# A minibinder on the helical surface of a LytTR regulator

The surface covered by this binder belongs to a LytTR family transcriptional regulator from Capnocytophaga. It runs along an N-terminal helix rich in aromatic side chains, crosses a second helix, and ends at a polar edge made of loops and a strand.

The target sequence: MGACKEQWAAFVWAYAQNYHAQQQGFERLSIRTAEGIELIPLASILYLQSDKGYTTFCLESRETILISKVLKVYEALLPASQFIRCHQSYLVNARYVRKYYKEGILELTTGEHIPVAERRRELVQQWLMKSE

The starting binder, a helical protein of 80 residues: HLSKKEREEMLEAMIKMALLLIIQFGDENGDSEEANRMAEELLDDPSEETFRRILEDLIAHGINVPRTRRLMAAVDRFFQ

Predicted complex (target, then binder):
């Protein structure tokens, strides 16, 4: 009886700790396609863009990948320490952010300009100012 | 006993586990609309009722039944 309670807590806690450790070393996102499994390095992702029930992955190589999952799913799965939901339609990889303009625009190192929703400007500014 | 932080982390882990199973459901059944609906419902309201309904549907579709059942048991304990 006590073993059953210990087992459920150990299961959830071990999963949470294992997932937390994977986020520190989490390097690739696996996406199933019609042809197989595509492994996308997180470092290669510039940003994700919402398109109704689809998400477009915009990569550093300029390749785009269209996936039939909503952006909200990836916001929940990807490390919050690396990706910023700056706009209802955009999730941006912070490693590629070069500038934040006070008018609510993120400039990426690759030249793209990504809008920052008005209600998220302070949050994004605070996020960008964290030491790391 | 779990601290408030540990409880929040555990809930977050349970959500992520469920999202991965929902993704598997959408991929195996070719039903990305239903998978998106399930994911949005869970993310909007990660309550015991929402978890239970989703996980029961996943089990009924044969989605990683051993893992899904273990997650359901964890959800039951977490909300009690």
């Amino acid at each position: 009886m006590g073993a059953c309670k210990e087992q459920w807590a150990a299961f959830v806690w071990a999963y949470a700790q294992n997932y937390h450790a994977q986020q520190q070393g989490f390097e690739r996102l696996s996406i199933r396609t019609a042809e197989g499994i595509e492994l996308i390095p997180l470092a290669s992702i510039l940003y994700l863009q919402s398109d109704k029930g689809y998400t477009t992955f915009c990569l550093e190589s300029r390749e785009t990948i269209l996936i039939s999952k909503v952006l909200k799913v990836y916001e929940a799965l990807l490390p919050a320490s690396q990706f910023i939901r700056c706009h209802q339609s955009y999730l941006v990889n912070a490693r590629y952010v070069r500038k934040y303009y006070k008018e609510g625009i993120l400039e990426l190192t690759t030249g793209e300009h990504i809008p920052v929703a008005e209600r998220r400007r302070e949050l994004v500014q605070q996020w960008l100012m964290k030491s790391e | 006993h779990l601290s408030k932080k540990e409880r929040e982390e555990m809930l977050e882990a349970m959500i992520k586990m469920a999202l991965l199973l929902i993704i598997q459901f959408g991929d195996e059944n070719g039903d990305s609309e239903e998978a998106n609906r399930m994911a949005e419902e869970l993310l909007d309201d990660p309550s015991e009722e929402t978890f239970r309904r989703i996980l029961e549907d996943l089990i009924a579709h044969g989605i990683n039944v051993p893992r899904t059942r273990r997650l359901m048991a964890a959800v039951d304990r977490f909300f009690q």

Nobody made or tested these binders, so every structure and outcome is a computed prediction. Each mutant was compared with the baseline, the best design up to that point.

## The polar edge and the aromatic helix

Once D27R/S32H was in the sequence, predicted affinity was far lower, and the complex could not be modelled reliably. The binder's Asp27 had lain against the target's Arg32 and formed a salt bridge with its Lys69, while the binder's Ser32 touched target Ser68. Arginine brought a positive charge toward two others, a likely source of trouble, although the bulkier histidine may have contributed.

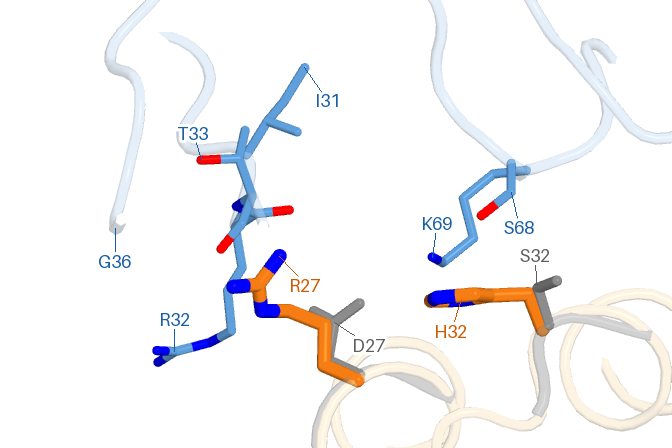
D27R/S32H laid onto the baseline pose near target Arg32, Ser68 and Lys69, with old side chains in gray, new ones in orange and target residues in blue. Dashes in these pictures mark polar contacts in a single prediction; only those that persist from model to model count as bonds in the text.

Here's what S32N/R77A did to this binder: it raised predicted affinity, and became the baseline. The binder's Asn32 kept the contact with target Ser68 and added hydrogen bonds to both Ser68 and Lys69, as an amide is well equipped to do. In binder helix 4, Ala77 still touched target Trp8, but no longer reached Lys5, where arginine had put like charges together. Either mutation could have helped.

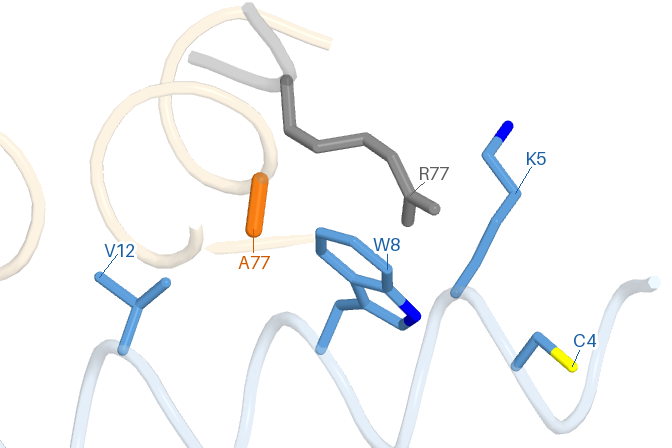
R77A beside target Lys5, Trp8 and Val12.

As a variant of that baseline, M14F/A73I was predicted to be a stronger binder, and it too was kept. The binder's Met14 had made no steady contact, whereas phenylalanine reached target Val12. Binder Ile73 settled against target Trp8, which alanine had only grazed. The added hydrophobic surface plausibly outweighed the contacts that binder Arg70 lost with target Phe11 and Tyr15.

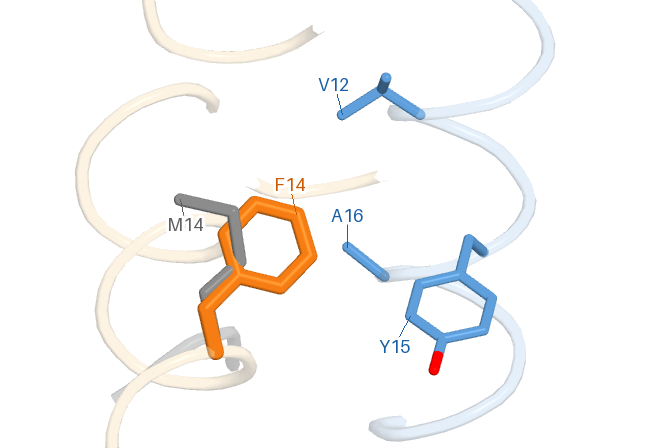
M14F near target Val12, Tyr15 and Ala16.

With L20V/I23P/R67L/A74I in place, expected affinity fell sharply, and no trustworthy pose emerged. The binder's Leu20 had rested on target Leu77, and its Ile23 on target Lys69 and Val73; the other two positions had hardly touched the target. Proline lacks the backbone hydrogen that a helix needs, so I23P was a natural suspect among the four.

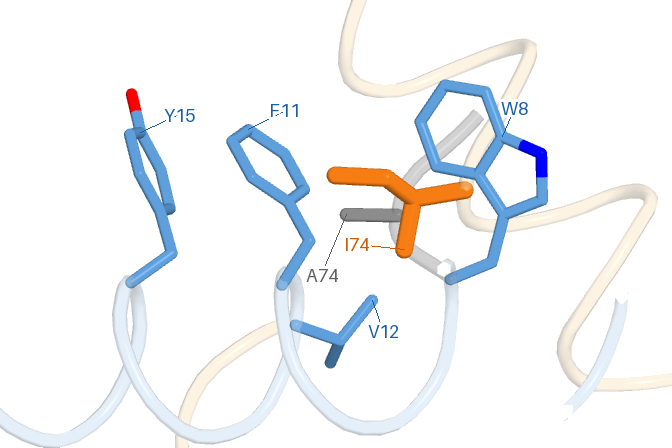
A74I near target Trp8, Phe11, Val12 and Tyr15.

## Along and between the two target helices

What A13L/A39I did was lower the predicted affinity. In binder helix 1, Leu13 extended alanine's contact with target Ala16 to Tyr19 and His20. In helix 2, Ile39 pressed against target Val70 and Val73, where alanine had scarcely reached, but binder Leu43 lost target Ala76. Perhaps the larger side chains shifted an already close fit; extra contacts alone did not bring improvement.

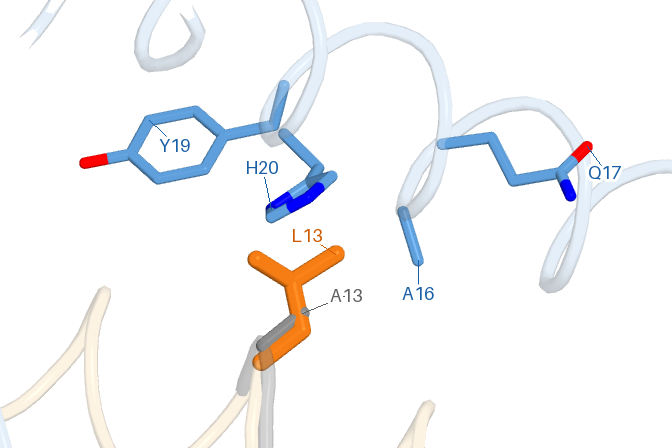
A13L beside target Ala16, Tyr19 and His20.

Compared with the baseline, E6R/L19F/L43A was a far weaker binder in the prediction, with no dependable placement on the target. The binder's Glu6 had only brushed target Trp13, but its Leu19 had covered target Leu77, and its Leu43 target Lys72 and Ala76. Enlarging one leucine while trimming the other may have spoiled the fit to this helix.

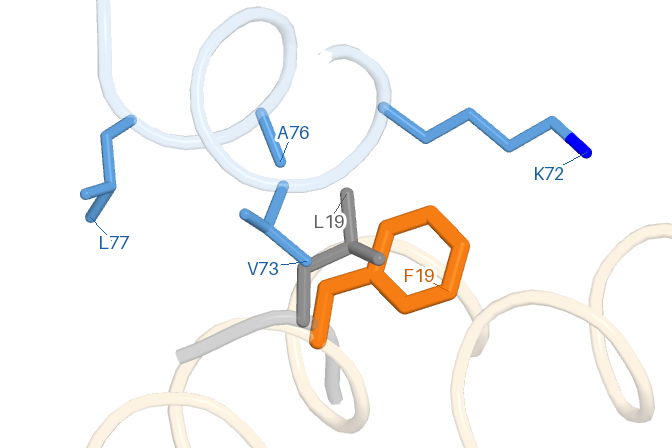
L19F near target Val73, Ala76 and Leu77.

Once A13M/R70A/F78T was introduced, computed affinity was lower. Binder Met13 added target Tyr19 to its Ala16 contact, and binder Ala70 met Phe11 where arginine had skimmed Tyr15. Binder Thr78 only grazed target Trp8, as phenylalanine had grazed Val12. Meanwhile the binder's Phe14 lost Val12, suggesting disturbed packing around that valine.

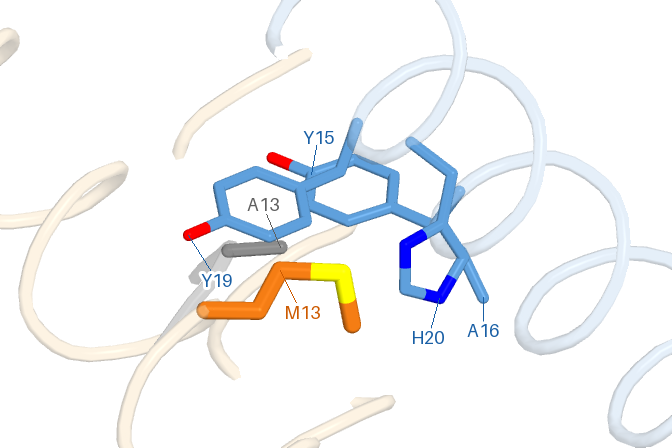
A13M near target Tyr15, Ala16, Tyr19 and His20.

Here's what K16E/M17P did: it cut predicted affinity steeply. The binder's Lys16 had lain against target Leu77; glutamate left it and hydrogen-bonded to Tyr19. Binder Met17 had spanned target Tyr15 and Tyr19, while proline retained only Tyr19. One new hydrogen bond was probably poor compensation for lost packing and a proline within helix 1.

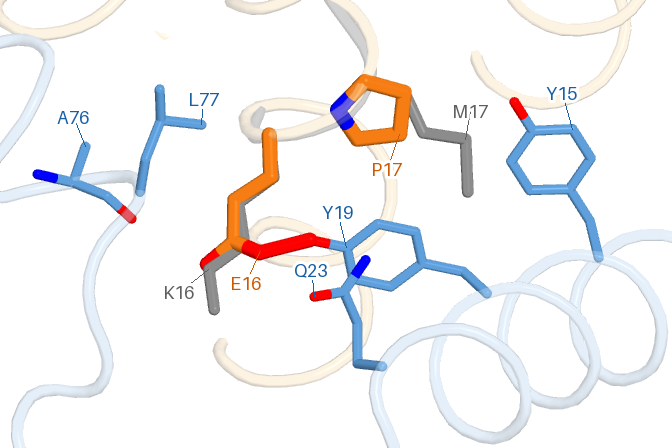
K16E/M17P near target Tyr15, Tyr19 and Leu77.

As a variant of the baseline, R67V/A74Y/A77L was expected to bind more weakly. Binder Val67 gave up arginine's faint contact with target Tyr15. Binder Tyr74 reached Phe11 and Tyr15, where alanine had only brushed Val12, and the leucine at binder position 77 stayed on Trp8. Elsewhere, binder Lys16 lost the target's Leu77, so bulk in helix 4 may have displaced helix 1.

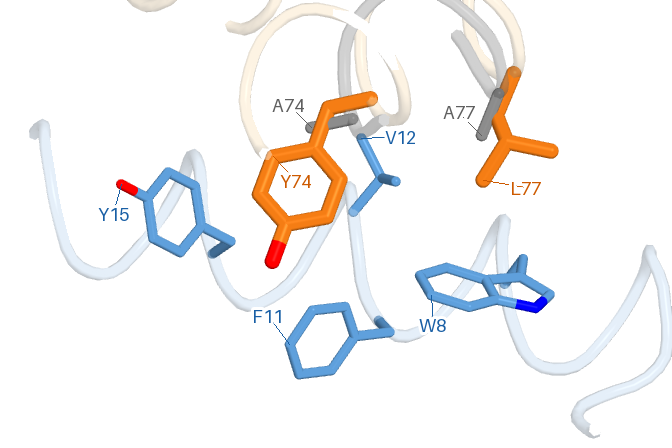
A74Y/A77L facing target Trp8, Phe11, Val12 and Tyr15.

## The interface and its surroundings

Once M10A/L20Q/E33A/R70E was in the sequence, predicted affinity was higher, and this mutant became the baseline. Binder Ala10 largely surrendered methionine's contacts with target Val12, Trp13 and Ala16, and binder Gln20 loosened leucine's hold on target Leu77. Position 33 stayed out of contact. In helix 4, however, Glu70 packed on target Tyr15 more fully than arginine had, and binder Ile73 and Ala74 gained Phe11. Better seating of that helix might explain the net gain.

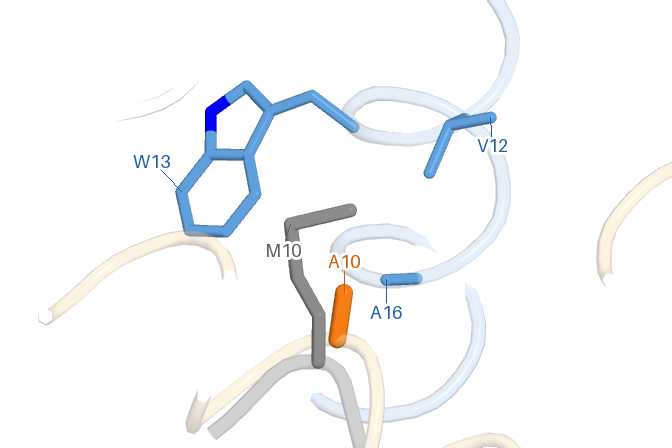
M10A opposite target Val12, Trp13 and Ala16.

Here's what N29R/A35G/D57A did to this binder: it raised predicted affinity, so all three mutations were carried forward. They lay in binder helices 1, 2 and 3, respectively, and none made steady contact with the target before or after. The contacts therefore offered no explanation, although an effect on the binder's fold or overall charge was possible.

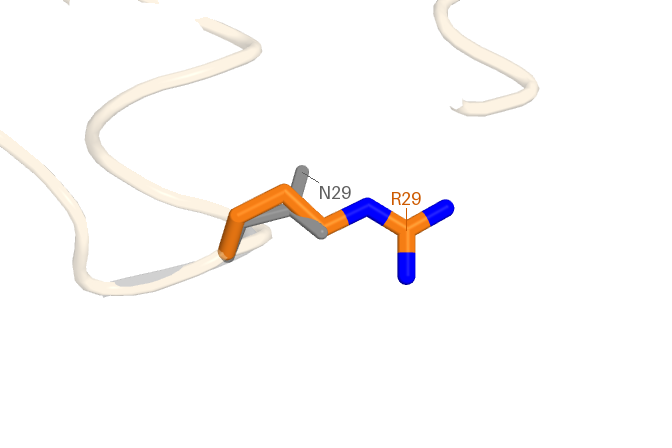
N29R, with no target residue close enough to be drawn.

Against this new baseline, A13V/D27K/E40R was predicted to be a much weaker binder, and its pose was unresolved. Binder Ala13 had by now nestled against target Ala16, Tyr19 and His20, where branched valine might fit poorly. Binder Glu40 had touched target Val70, near Lys72, and Asp27 had paired with target Lys69. Making both acids basic probably set up repulsion along this positive edge.

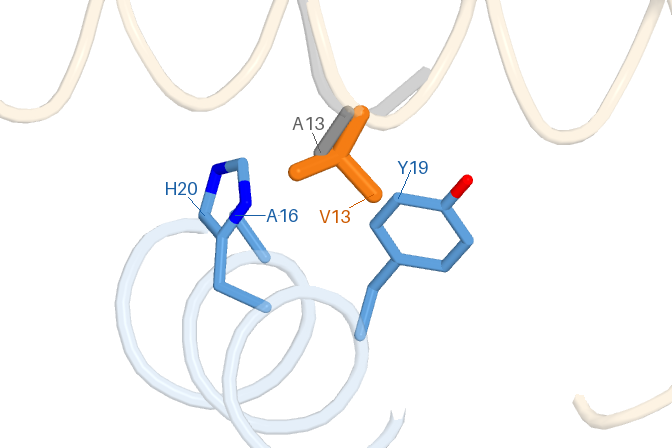
A13V laid onto the baseline pose beside target Ala16, Tyr19 and His20.

With M17Q/A77E, modelled affinity went down. Binder Gln17 kept both of methionine's partners, target Tyr15 and Tyr19, and added a hydrogen bond to Tyr15. Binder Glu77 kept Trp8 but lost alanine's contact with Phe11, and binder Glu70 and Ala74 also lost aromatic partners. A charged group may have sat badly on that hydrophobic patch.

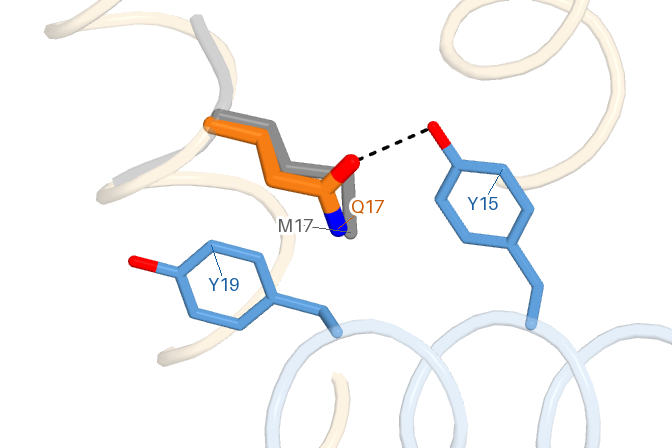
M17Q beside target Tyr15 and Tyr19.

The effect of A13H/E40Q was a large drop in predicted affinity. Binder His13 kept alanine's three partners and hydrogen-bonded to the backbone of target Ala16, but a backbone hydrogen bond between binder Glu9 and target His20 disappeared. Binder Gln40 only skimmed target Val70, on which glutamate had rested, and Lys72. Crowding at one site and lost charge at the other were both plausible costs.

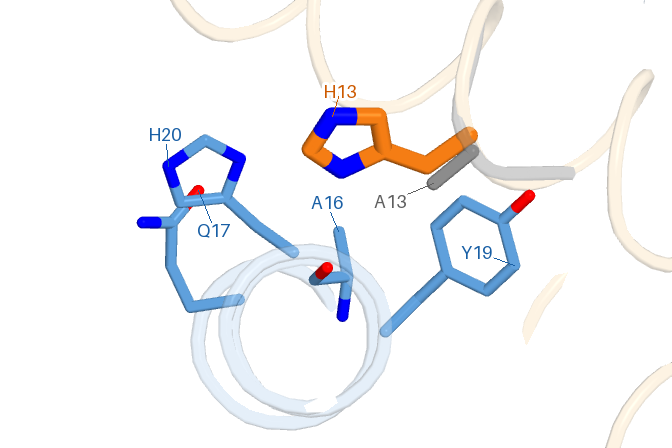
A13H among target Ala16, Gln17, Tyr19 and His20.

## The target's loops and the adjoining helix

As a variant of the baseline, N32L/I73N was computed to bind far more weakly, with no credible pose. Leucine's side chain could not make the hydrogen bonds that binder Asn32 had formed with target Ser68 and Lys69. Conversely, asparagine put a polar group where binder Ile73 had covered target Phe11. Each mutation seemed mismatched to its surroundings.

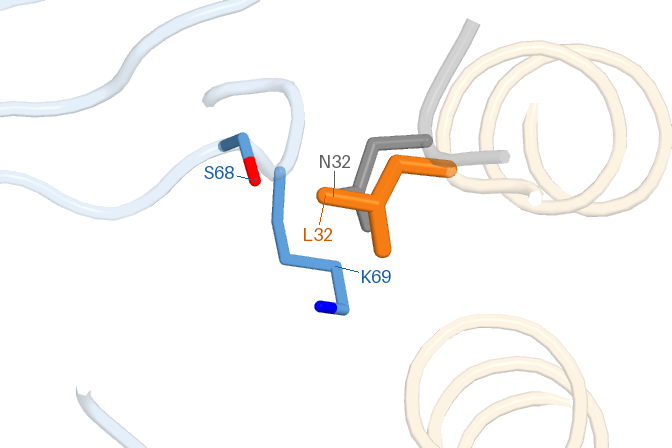
N32L next to target Ser68 and Lys69.

Once N36H/E70D was in place, predicted affinity was far lower. The binder's Asn36 had hydrogen-bonded to the backbone of target Gly53 and Val70. Histidine still lay against Lys69 and Val70, but exchanged those bonds for one to the Ser68 backbone. The shorter Asp70 in the binder hardly reached target Tyr15, and binder Glu40 lost Val70. Precise geometry appeared to matter even among polar side chains.

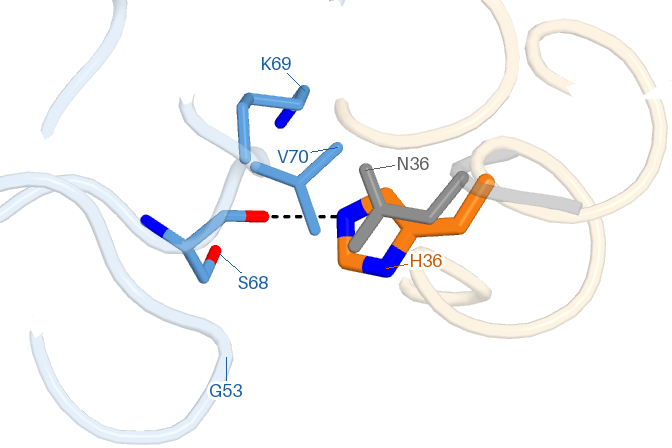
N36H among target Gly53, Ser68, Lys69 and Val70.

Here's what Q20I/I23Y did: it greatly lowered expected affinity. Binder Ile20, like glutamine, only brushed target Tyr19 and Leu77. Binder Tyr23 preserved isoleucine's contacts with target Lys69 and Val73 and added a hydrogen bond to the Val70 backbone. The contacts did not explain the loss, though accommodating a large ring may have strained the fit.

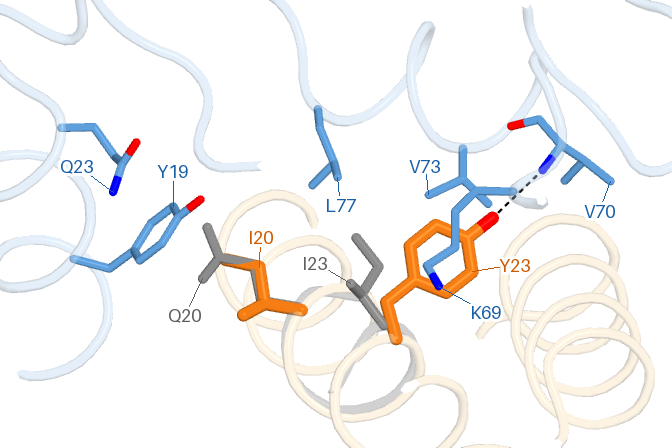
Q20I/I23Y near target Tyr19, Lys69, Val70, Val73 and Leu77.

Relative to the baseline, L2D/E40F/I73V was a weaker binder in the prediction. In the binder's N-terminal loop, Asp2 lost leucine's contacts with target Ala9 and Trp13, and in helix 4 the shorter Val73 no longer reached target Phe11. Binder Phe40 kept target Val70 and added Lys72, but carried no negative charge. The lost hydrophobic coverage plausibly outweighed that extra contact.

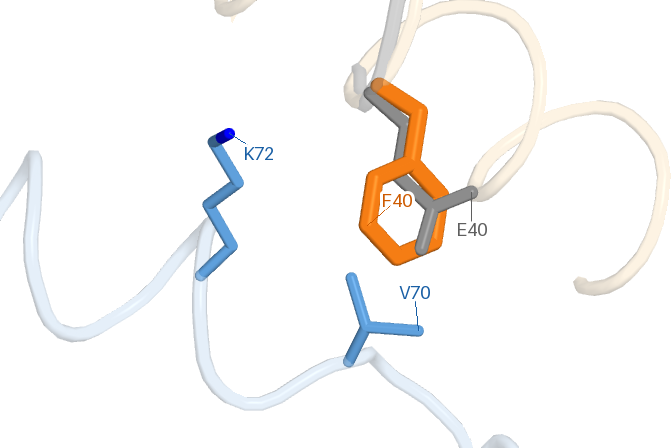
E40F beside target Val70 and Lys72.

## What this surface asks of a binder

The best design combined S32N/R77A, M14F/A73I, M10A/L20Q/E33A/R70E and N29R/A35G/D57A. It was predicted to bind far better than the start, with a confidently modelled interface.

Its sequence: HLSKKEREEALEAFIKMALQLIIQFGDERGDNAEGNRMAEELLDDPSEETFRRILEALIAHGINVPRTRELMIAVDAFFQ

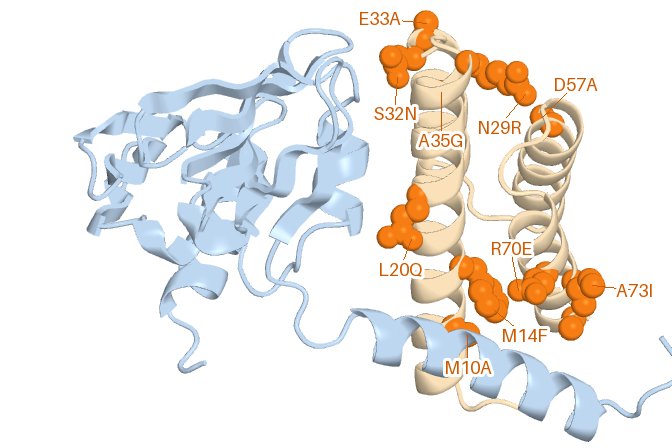
The final complex, with the target in pale blue, the binder in pale orange and side chains that differ from the start as orange spheres.

Because mutations always came in groups, preferences at single positions remained inferences. Along the target's aromatic helix, the predictions favored hydrophobic side chains at binder Leu2, Phe14, Met17 and Ile73, small alanines at 13, 74 and 77, and Glu70 long enough to reach target Tyr15. Over the second target helix, they favored keeping binder Leu19, Ile23 and Leu43, with Lys16 lying against target Leu77.

At the polar edge, the favored binder offered acids, with Asp27 and Asp44 pairing with target Lys69 and Lys72 and Glu40 nearby, while its Asn32 and Asn36 supplied hydrogen bonds to the target's loops. The predictions argued against positive charge at binder positions 27 and 40, proline in helix 1, replacing either asparagine, and anything larger than alanine at 13, even when it added contacts.